The surface of the target that this binder covers is a strand-rich face where greasy and aromatic side chains sit among several arginines, with a short helical stretch bearing a glutamate at its edge. The target is the bacterial large ribosomal subunit protein uL24, possibly a single domain of it, and the binder is a nanobody. Every structure and every change in binding described here is computed, not measured.

Target sequence: MRTMKIKTGDRVEVLAGKDRGKSGKVIQTFPPERRVVVEGLGRLTRHLRARGNQKGQLVTFWRPVDVSNVALLCPKCGKKTRVGAKTLDTGKRVRVCKKCHETI
Starting binder sequence: QVQLVESGGGLVQAGGSLRLSCAASRSISNIVRMGWYRQAPGKQRELVADIYIGGSTNYADSVKGRFTIARDNAKNTAYLQMNSLKPEDTAVYYCNAYILGRRLLSLWGQGTQVTVSS

The predicted pose of the binder on its target:
Amino acid sequence: MRTMKIKTGDRVEVLAGKDRGKSGKVIQTFPPERRVVVEGLGRLTRHLRARGNQKGQLVTFWRPVDVSNVALLCPKCGKKTRVGAKTLDTGKRVRVCKKCHETI
Amino acid sequence: QVQLVESGGGLVQAGGSLRLSCAASRSISNIVRMGWYRQAPGKQRELVADIYIGGSTNYADSVKGRFTIARDNAKNTAYLQMNSLKPEDTAVYYCNAYILGRRLLSLWGQGTQVTVSS
């Protein structure tokens, strides 16, 4: 099983589709689907009908995007990058930027 | 608590058809996406088709023209019509739904086996 390297809090740029070239913060991940929610991108507005004690309302959410269609914006060097990994002496695995080689 | 219940799997000969159903355990208005994934032995789980509440659909390239996803919003049920089945379609098929609350919640069904014999 391929491990998803993008985490909540990362900034990413969209690589394909309607939002190509736009960027935003990852606010949710869905590892089994290999999808992430990028705040502000993939907007869909939906009328939720009233039910029970809830009033009907207009809501907006961000459709999850496939992780293969985003690239990490490295917080250290600012470039679009692929994410590498390394194991620290403590046994802990950390992410590294493949362009500047800093820990992310 | 909402649960997803799949049905319609089974054994079928190549060229045949099956219709999968996925029903939410109760009627709610906040299911914003339903979809089908599949996983064959030794393979990664892959998206087959999905449909958003507004009717927008997406299909894997390998099933376009053969499979059709539809949604009955009144019953909170998604259907996957699978035509012209091939042995390569053999897999466990999983239903997935996104439910909108404060955040999106992702729910999975337990899966149903589809086996296509040559």

Numbering runs sequentially along each chain and follows no antibody scheme. In the starting model, the binder's CDR3 supplies most of the greasy contact: Leu100 and Leu104 lie against the target's Phe61, and Tyr98 against its Pro64. In CDR2, Asp50 forms a salt bridge with the target's Arg35, while Ile53 rests on the target's Arg46. In CDR1, Arg33 sits near Arg35, so two positive charges face each other. Ser106, in CDR3, hydrogen-bonds to the target's Glu33. Each variant below is compared with the baseline, the best design so far.

Carrying I53D, the binder forms a predicted interaction with the target that is stronger than that of the baseline. The edit is in CDR2, where Ile53 offers the target's Arg46 only a greasy surface. Asp53 stays against that arginine and adds a salt bridge, and the pairing of opposite charges probably accounts for the gain. I53D is carried forward.

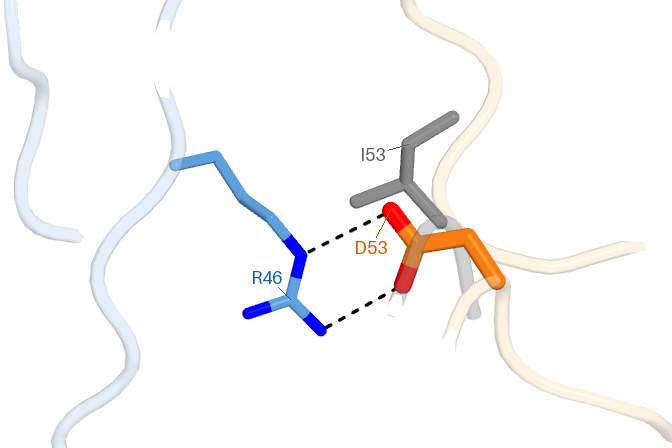
I53D beside the target's Arg46, with the old side chain in gray, the new one in orange and the target in blue. In every panel, a dashed line is a polar contact in that particular model; only those that persist from model to model count as bonds in the text.

Predicted affinity class for S56D with L100F: compromised. Ser56, in CDR2, has no lasting contact with the target, whereas Leu100, in CDR3, is buried against the target's Arg46, Leu48, Val59 and Phe61. The model gives no dependable placement for the variant, so its new contacts cannot be read. The bulkier phenylalanine may fit poorly where leucine sat, but the two edits are not separated. The baseline stands.

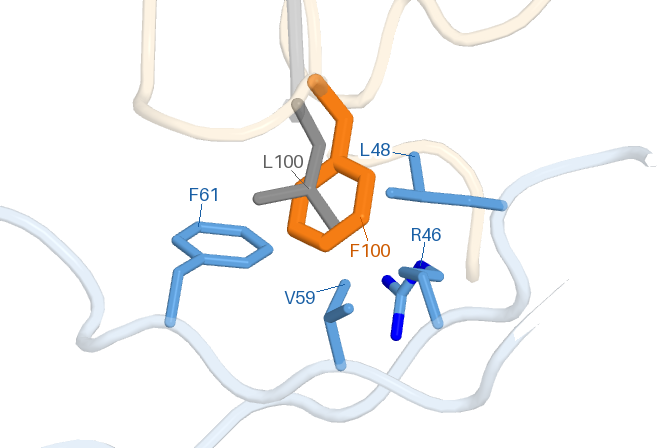
L100F near the target's Arg46, Leu48, Val59 and Phe61.

In comparison to the baseline, the binder carrying R33F and R103P shows a large predicted gain in affinity for the target. In CDR1, Arg33 faces a like charge on the target's Arg35; Phe33 instead lies against the target's Leu44 and Arg63. In CDR3, Pro103 keeps the contact with the target's Gln28 that Arg103 had. Relief from the clash of charges is a likely contributor, though the share of each edit is unknown. Both edits are carried forward.

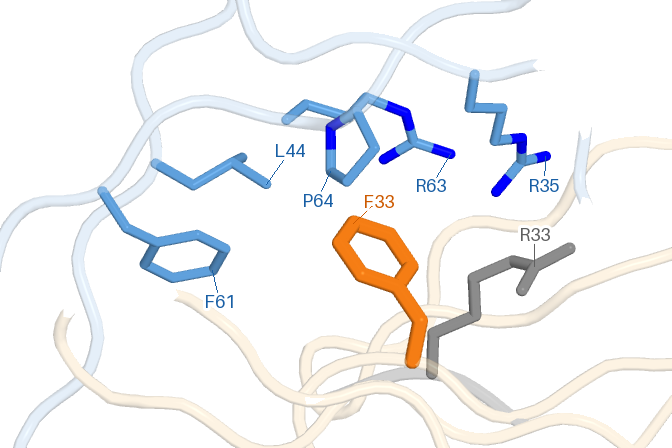
R33F near the target's Arg35, Leu44, Phe61, Arg63 and Pro64.

The combination of S29D, Y98F and R102P weakens predicted binding to the target. Asp29, in CDR1, gains a salt bridge with the target's Arg51, and Phe98, in CDR3, keeps its predecessor's contacts while also reaching Arg35. Pro102 touches nothing, as Arg102 did before it. Elsewhere, Phe33 loses the target's Leu44, and both Val32 and Asp53 lose their packing on Arg46. Those losses may outweigh the new charge pair, but no single edit can be blamed. The baseline stands.

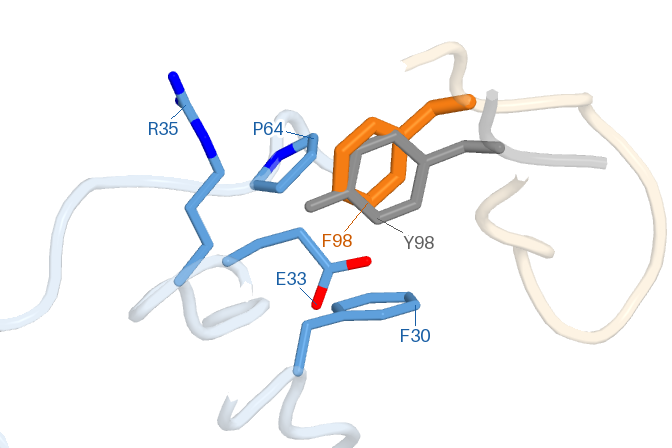
Y98F near the target's Phe30, Glu33, Arg35 and Pro64.

The binder with L104I should, by prediction, bind the target far less avidly than the baseline. Position 104 is in CDR3, and Ile104 keeps everything Leu104 had: the backbone hydrogen bond to the target's Gln28 and the packing on Phe30 and Pro64. The losses are in CDR1, where Val32 comes away from the target's Arg46 and Phe61, and Phe33 from Leu44. Isoleucine is as greasy as leucine but differently branched, which may disturb the fit; the contacts alone do not explain so large a drop. The baseline stands.

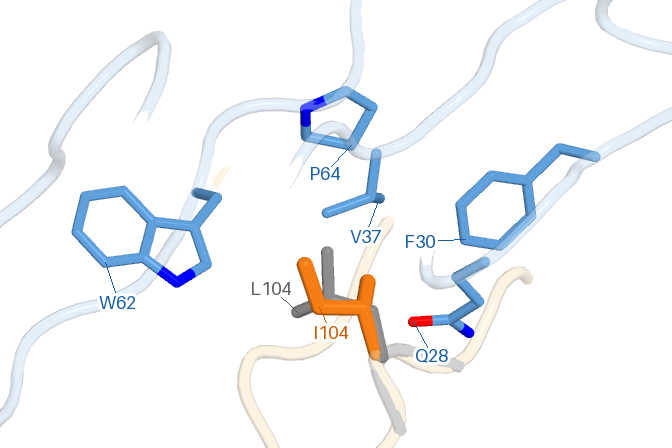
L104I near the target's Gln28, Phe30, Val37, Trp62 and Pro64.

Carrying Y98R and L100Q, the binder forms a predicted interaction with the target that is far weaker than that of the baseline. Both positions are in CDR3. Tyr98 lies against the target's Phe30, Glu33 and Pro64, and Leu100 against its Val59 and Phe61. The variant has no trustworthy modelled placement, so what replaces those contacts is unknown. Putting a charged and a polar side chain where greasy surface is covered plausibly costs binding, with the two effects unseparated. The baseline stands.

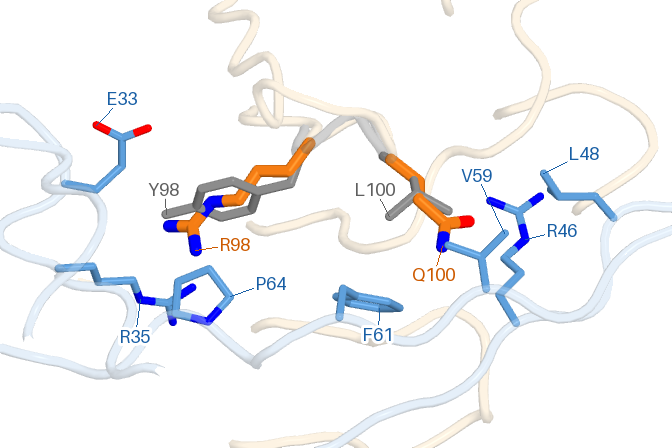
Y98R and L100Q, laid onto the earlier design's pose, near target residues including Glu33, Arg35, Val59, Phe61 and Pro64.

Predicted affinity class for F33Y with Y98E: severely compromised. Phe33, in CDR1, packs on the target's Leu44 and Arg63, and Tyr98, in CDR3, on Phe30, Glu33 and Pro64. Again the model is unsure where the variant sits. A glutamate at 98 would bring negative charge close to the target's Glu33, a likely source of repulsion, but the added hydroxyl at 33 could also matter. The baseline stands.

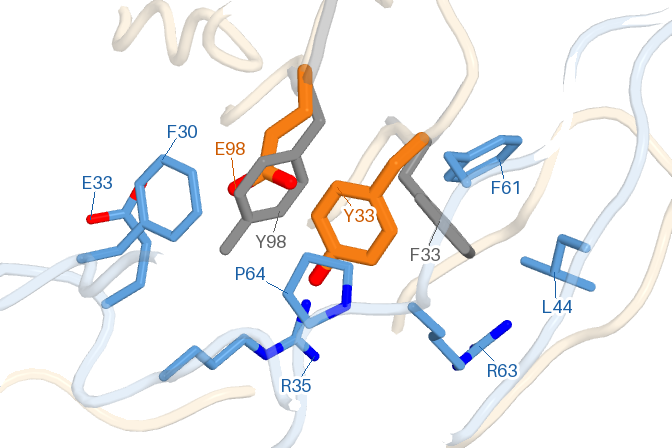
F33Y and Y98E, laid onto the earlier design's pose, near target residues including Phe30, Glu33, Leu44 and Arg63.

In comparison to the baseline, the binder carrying Y52D, Y98F and L104W shows a predicted gain in affinity for the target. In CDR2, Tyr52 gives up its contacts with the target's Leu44, Thr45 and Phe61, and Asp52 forms a salt bridge with Arg63. In CDR3, Phe98 keeps Tyr98's contacts and adds Arg35. Trp104 retains the backbone hydrogen bond to Gln28 and spreads over Phe30, Val37, Leu44, Trp62, Arg63 and Pro64, with its side chain also hydrogen-bonding to the backbone of Trp62. The whole binder shifts, and Arg102 now bonds to the backbone of Thr60. The larger aromatic surface and the new charge pair probably both help, in unknown proportion. All three edits are carried forward.

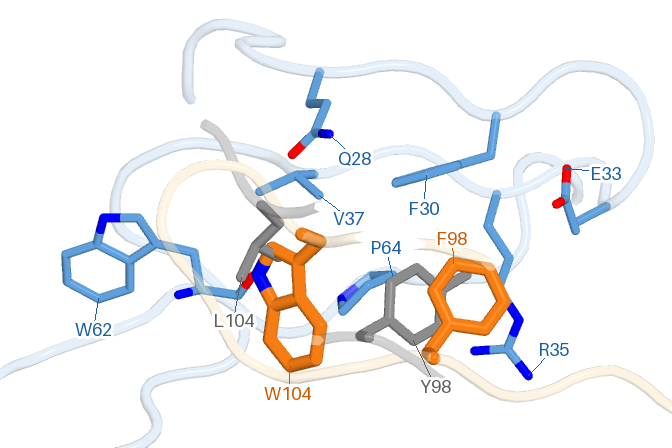
L104W and Y98F near target residues including Gln28, Phe30, Arg35, Trp62 and Pro64.

The combination of S29D, N58D and G101I weakens predicted binding to the target. Asp29, in CDR1, forms a salt bridge with the target's Arg49, where Ser29 has no lasting contact. Asp58, in CDR2, touches nothing, as before. In CDR3, Ile101 loses Gly101's faint contact with Phe61, Arg102 loses its bond to Thr60, and Trp104 loses Trp62. Bulk in place of glycine may disturb the loop, though the edits arrive together. The baseline stands.

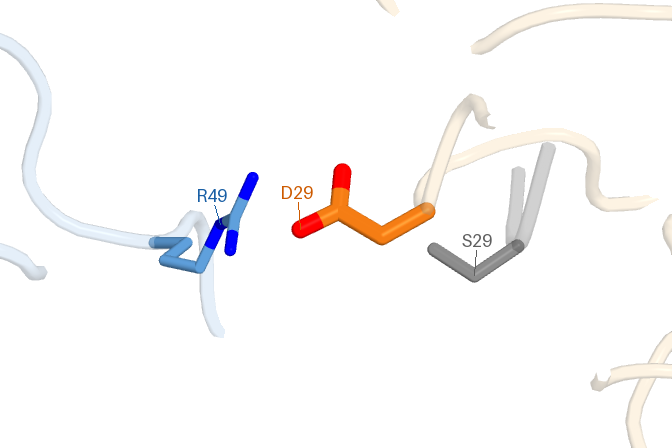
S29D beside the target's Arg49.

The binder with S29D, I99V and G101I should, by prediction, bind the target less avidly than the baseline. Asp29 again pairs with the target's Arg49. Position 99, in CDR3, has no lasting contact with either side chain, and Ile101 has none either. Arg102 loses its bond to Thr60, and Trp104 its packing on Val37. The extra salt bridge evidently does not compensate, and stiffening the loop at 101 is a possible reason. The baseline stands.

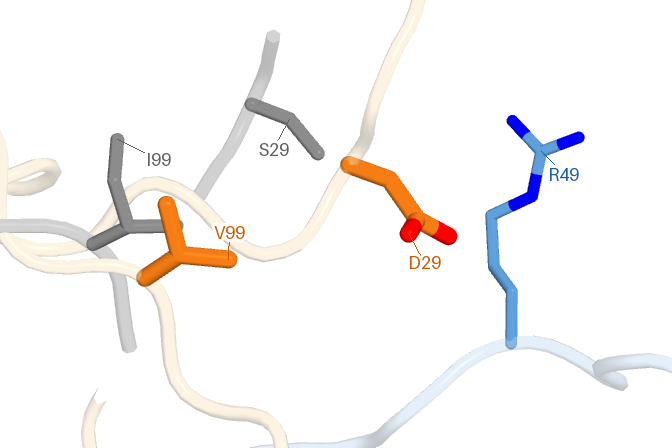
S29D and I99V, with the target's Arg49 drawn.

Carrying F33L, P103G and W104L, the binder forms a predicted interaction with the target that is far weaker than that of the baseline. In CDR1, Leu33 makes only passing contact with the target where Phe33 packs on Arg35. In CDR3, Gly103 drops a slight touch on Gln28. Leu104 keeps the backbone bond to Gln28 and the packing on Phe30 and Pro64, and picks up Phe61, but loses Val37, Leu44, Trp62 and Arg63. The binder also shifts. Losing two aromatic side chains is the likeliest cause, though neither is isolated. The baseline stands.

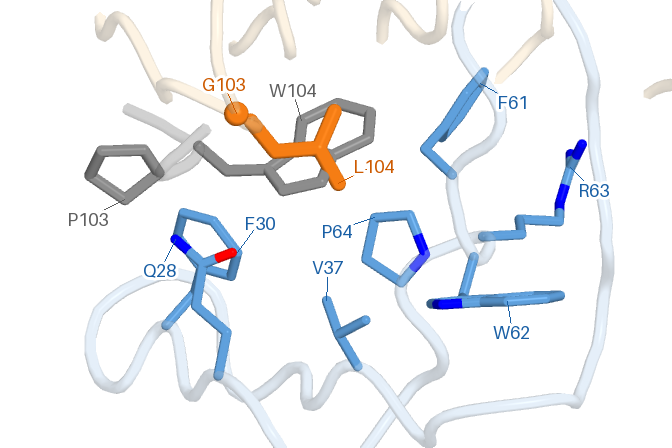
W104L and P103G near target residues including Gln28, Phe30, Val37, Trp62 and Arg63.

Predicted affinity class for S29D with I99V: unaltered, or nearly so. Neither position has a lasting contact with the target before or after, which fits the outcome. Here Asp29 does not reach Arg49. This pair plus G101I is the weaker variant described earlier, so the comparison points to isoleucine at 101 as the harmful part. The baseline stands.

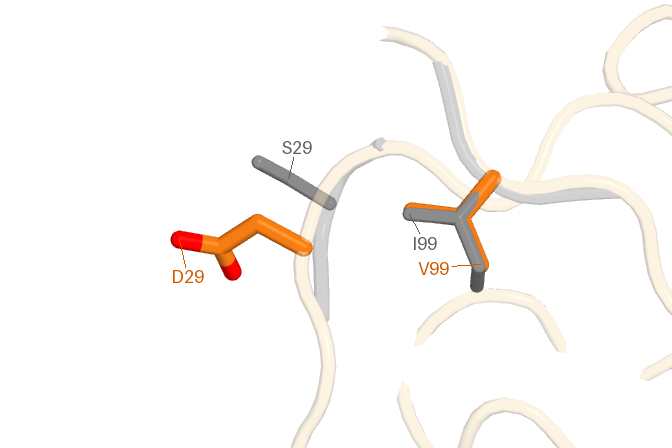
S29D and I99V, with no target residue close enough to be drawn.

In comparison to the baseline, the binder carrying F98W and G101N shows a large predicted loss of affinity for the target. Both edits are in CDR3. Trp98 still packs on the target's Phe30, Glu33, Arg35 and Pro64, and Asn101 still grazes Phe61. Arg102, however, loses Thr60, and Trp104 swaps Trp62 for Phe61. The greater bulk at either position may strain the fit, but these contacts do not fully explain the size of the loss. The baseline stands.

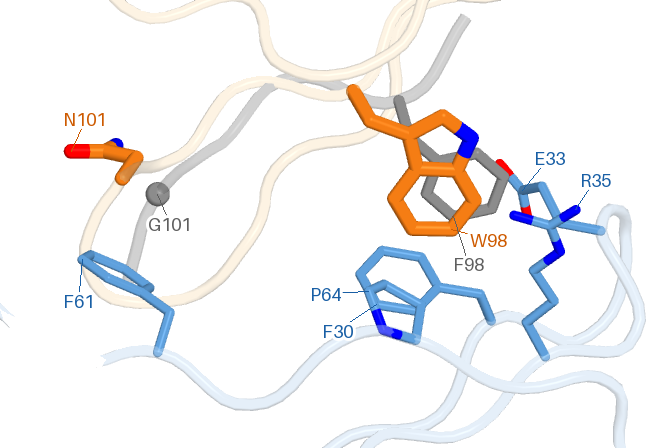
F98W and G101N near the target's Phe30, Glu33, Arg35, Phe61 and Pro64.

The pair F98M and P103R leaves predicted binding to the target about unchanged. Met98 keeps only Phe30 of the four target residues Phe98 covers. Arg103, also in CDR3, hydrogen-bonds to the backbone of the target's Ile27 and packs on Gln28 and Phe61. Tyr37 and Arg102 each lose a hydrogen bond to the target's backbone. Gains at 103 may offset losses at 98, an inference the paired edits cannot confirm. The baseline stands.

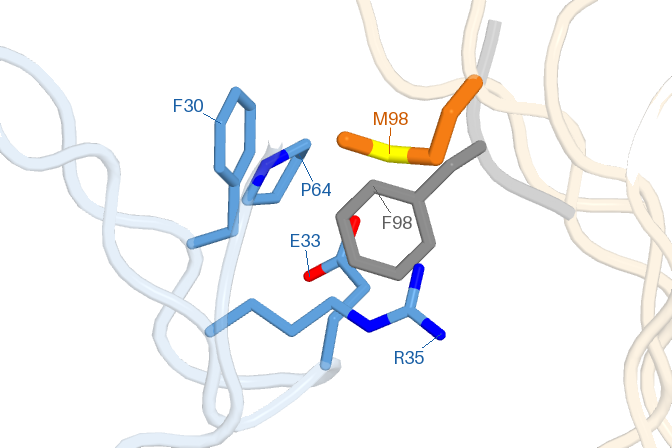
F98M near the target's Phe30, Glu33, Arg35 and Pro64.

The binder with D52Y, D53I and F98Y should, by prediction, bind the target far less avidly than the baseline. In CDR2, Tyr52 packs on the target's Arg63 but cannot keep the salt bridge, and Ile53 loses both its salt bridge and any lasting contact with Arg46. In CDR3, Tyr98 holds all of Phe98's contacts. The loss of two charge pairs is the probable reason, with the role of F98Y unresolved. The baseline stands.

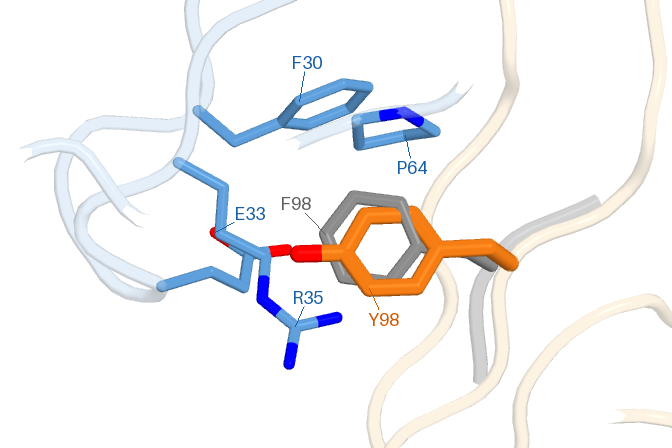
F98Y near the target's Phe30, Glu33, Arg35 and Pro64.

Carrying D53N, F98Y and G101P, the binder forms a predicted interaction with the target that is far weaker than that of the baseline. No reliable placement emerges, so the fate of the contacts is unclear. Asn53 lacks the charge that Asp53 offers the target's Arg46, which probably hurts; proline at 101 and the hydroxyl at 98 may contribute too. The baseline stands.

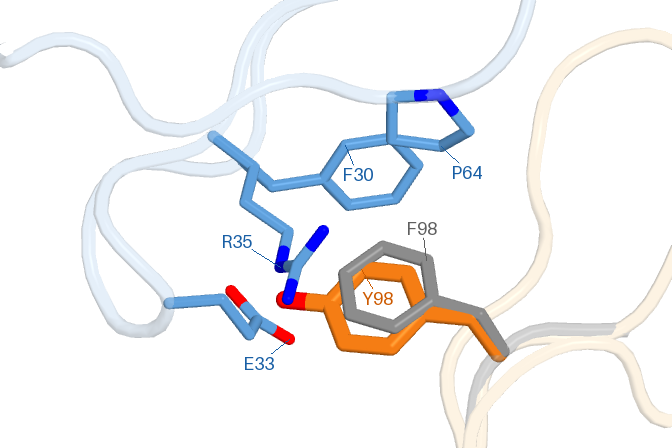
F98Y, laid onto the earlier design's pose, near the target's Phe30, Glu33, Arg35 and Pro64.

Predicted affinity class for D52E with L100F: compromised. Glu52 keeps the salt bridge with the target's Arg63. Phe100 holds Arg46 and Phe61 but exchanges Leu44 for Leu48, while Trp104 loses Arg63. The larger ring at 100 may displace its neighbors, though the longer acid at 52 is not cleared. The baseline stands.

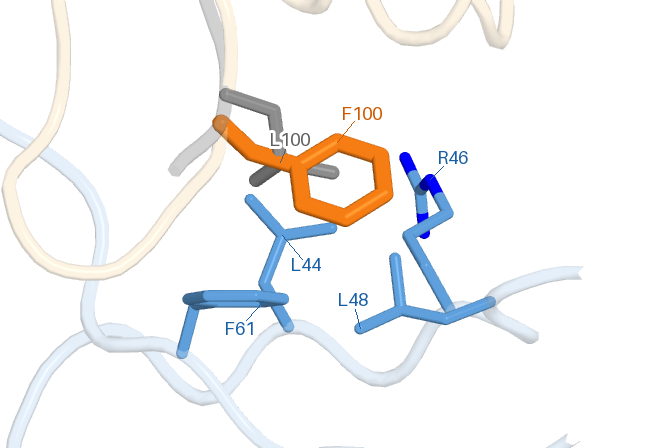
L100F near the target's Leu44, Arg46, Leu48 and Phe61.

In comparison to the baseline, the binder carrying S29D, N58D and I99V shows essentially no predicted change in affinity for the target. None of the three positions has a lasting contact with the target, before or after, so little change is unsurprising. The baseline stands.

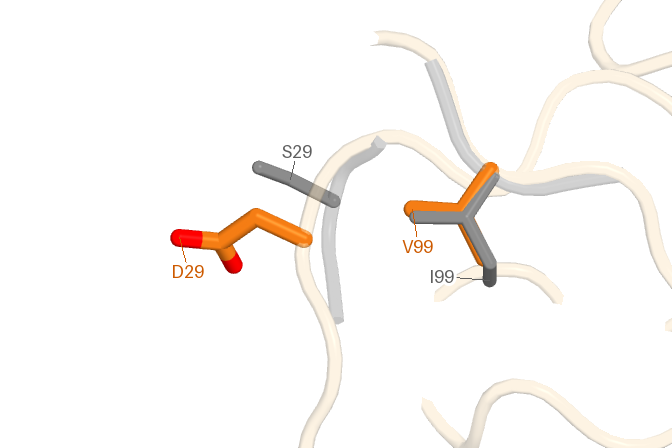
S29D and I99V, with no target residue close enough to be drawn.

The best design is therefore the one reached with Y52D, Y98F and L104W, on top of I53D, R33F and R103P. Its predicted binding is far stronger than the starting design's.

Final binder sequence: QVQLVESGGGLVQAGGSLRLSCAASRSISNIVFMGWYRQAPGKQRELVADIDDGGSTNYADSVKGRFTIARDNAKNTAYLQMNSLKPEDTAVYYCNAFILGRPWLSLWGQGTQVTVSS

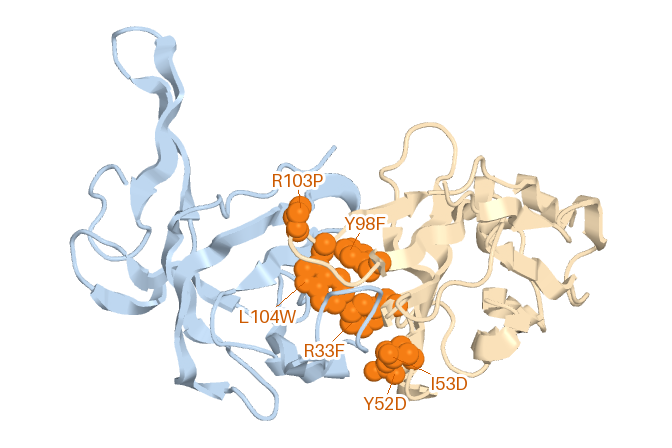
The whole final complex, with the target in pale blue, the binder in pale orange and the side chains changed from the start as orange spheres.

What this target wants, as far as the predictions favor anything, is acids for its arginines and broad greasy surface between them. In CDR2, Asp50, Asp52 and Asp53 pair with the target's Arg35, Arg63 and Arg46. Aspartate at 53 has the clearest support, since I53D improves the prediction alone; 52 is only ever edited in company, and 50 is never edited. In CDR3, position 104 is sensitive: isoleucine alone is costly there, and the best design uses tryptophan. Leucine is favored at 100, where phenylalanine and glutamine appear only in weaker variants. Phenylalanine serves well at 98, although methionine is tolerated alongside P103R, and variants with a charge there fare badly. Phenylalanine also suits 33, next to Arg35, where an arginine would face a like charge. Tyr37, Ser106 and Trp108, never edited, hold the target's Glu33.

The predictions advise against isoleucine at 101, and probably against other replacements of that glycine. Acids at 29 and 58 bring no gain, even when 29 finds an arginine, so effort is better spent on the central contacts.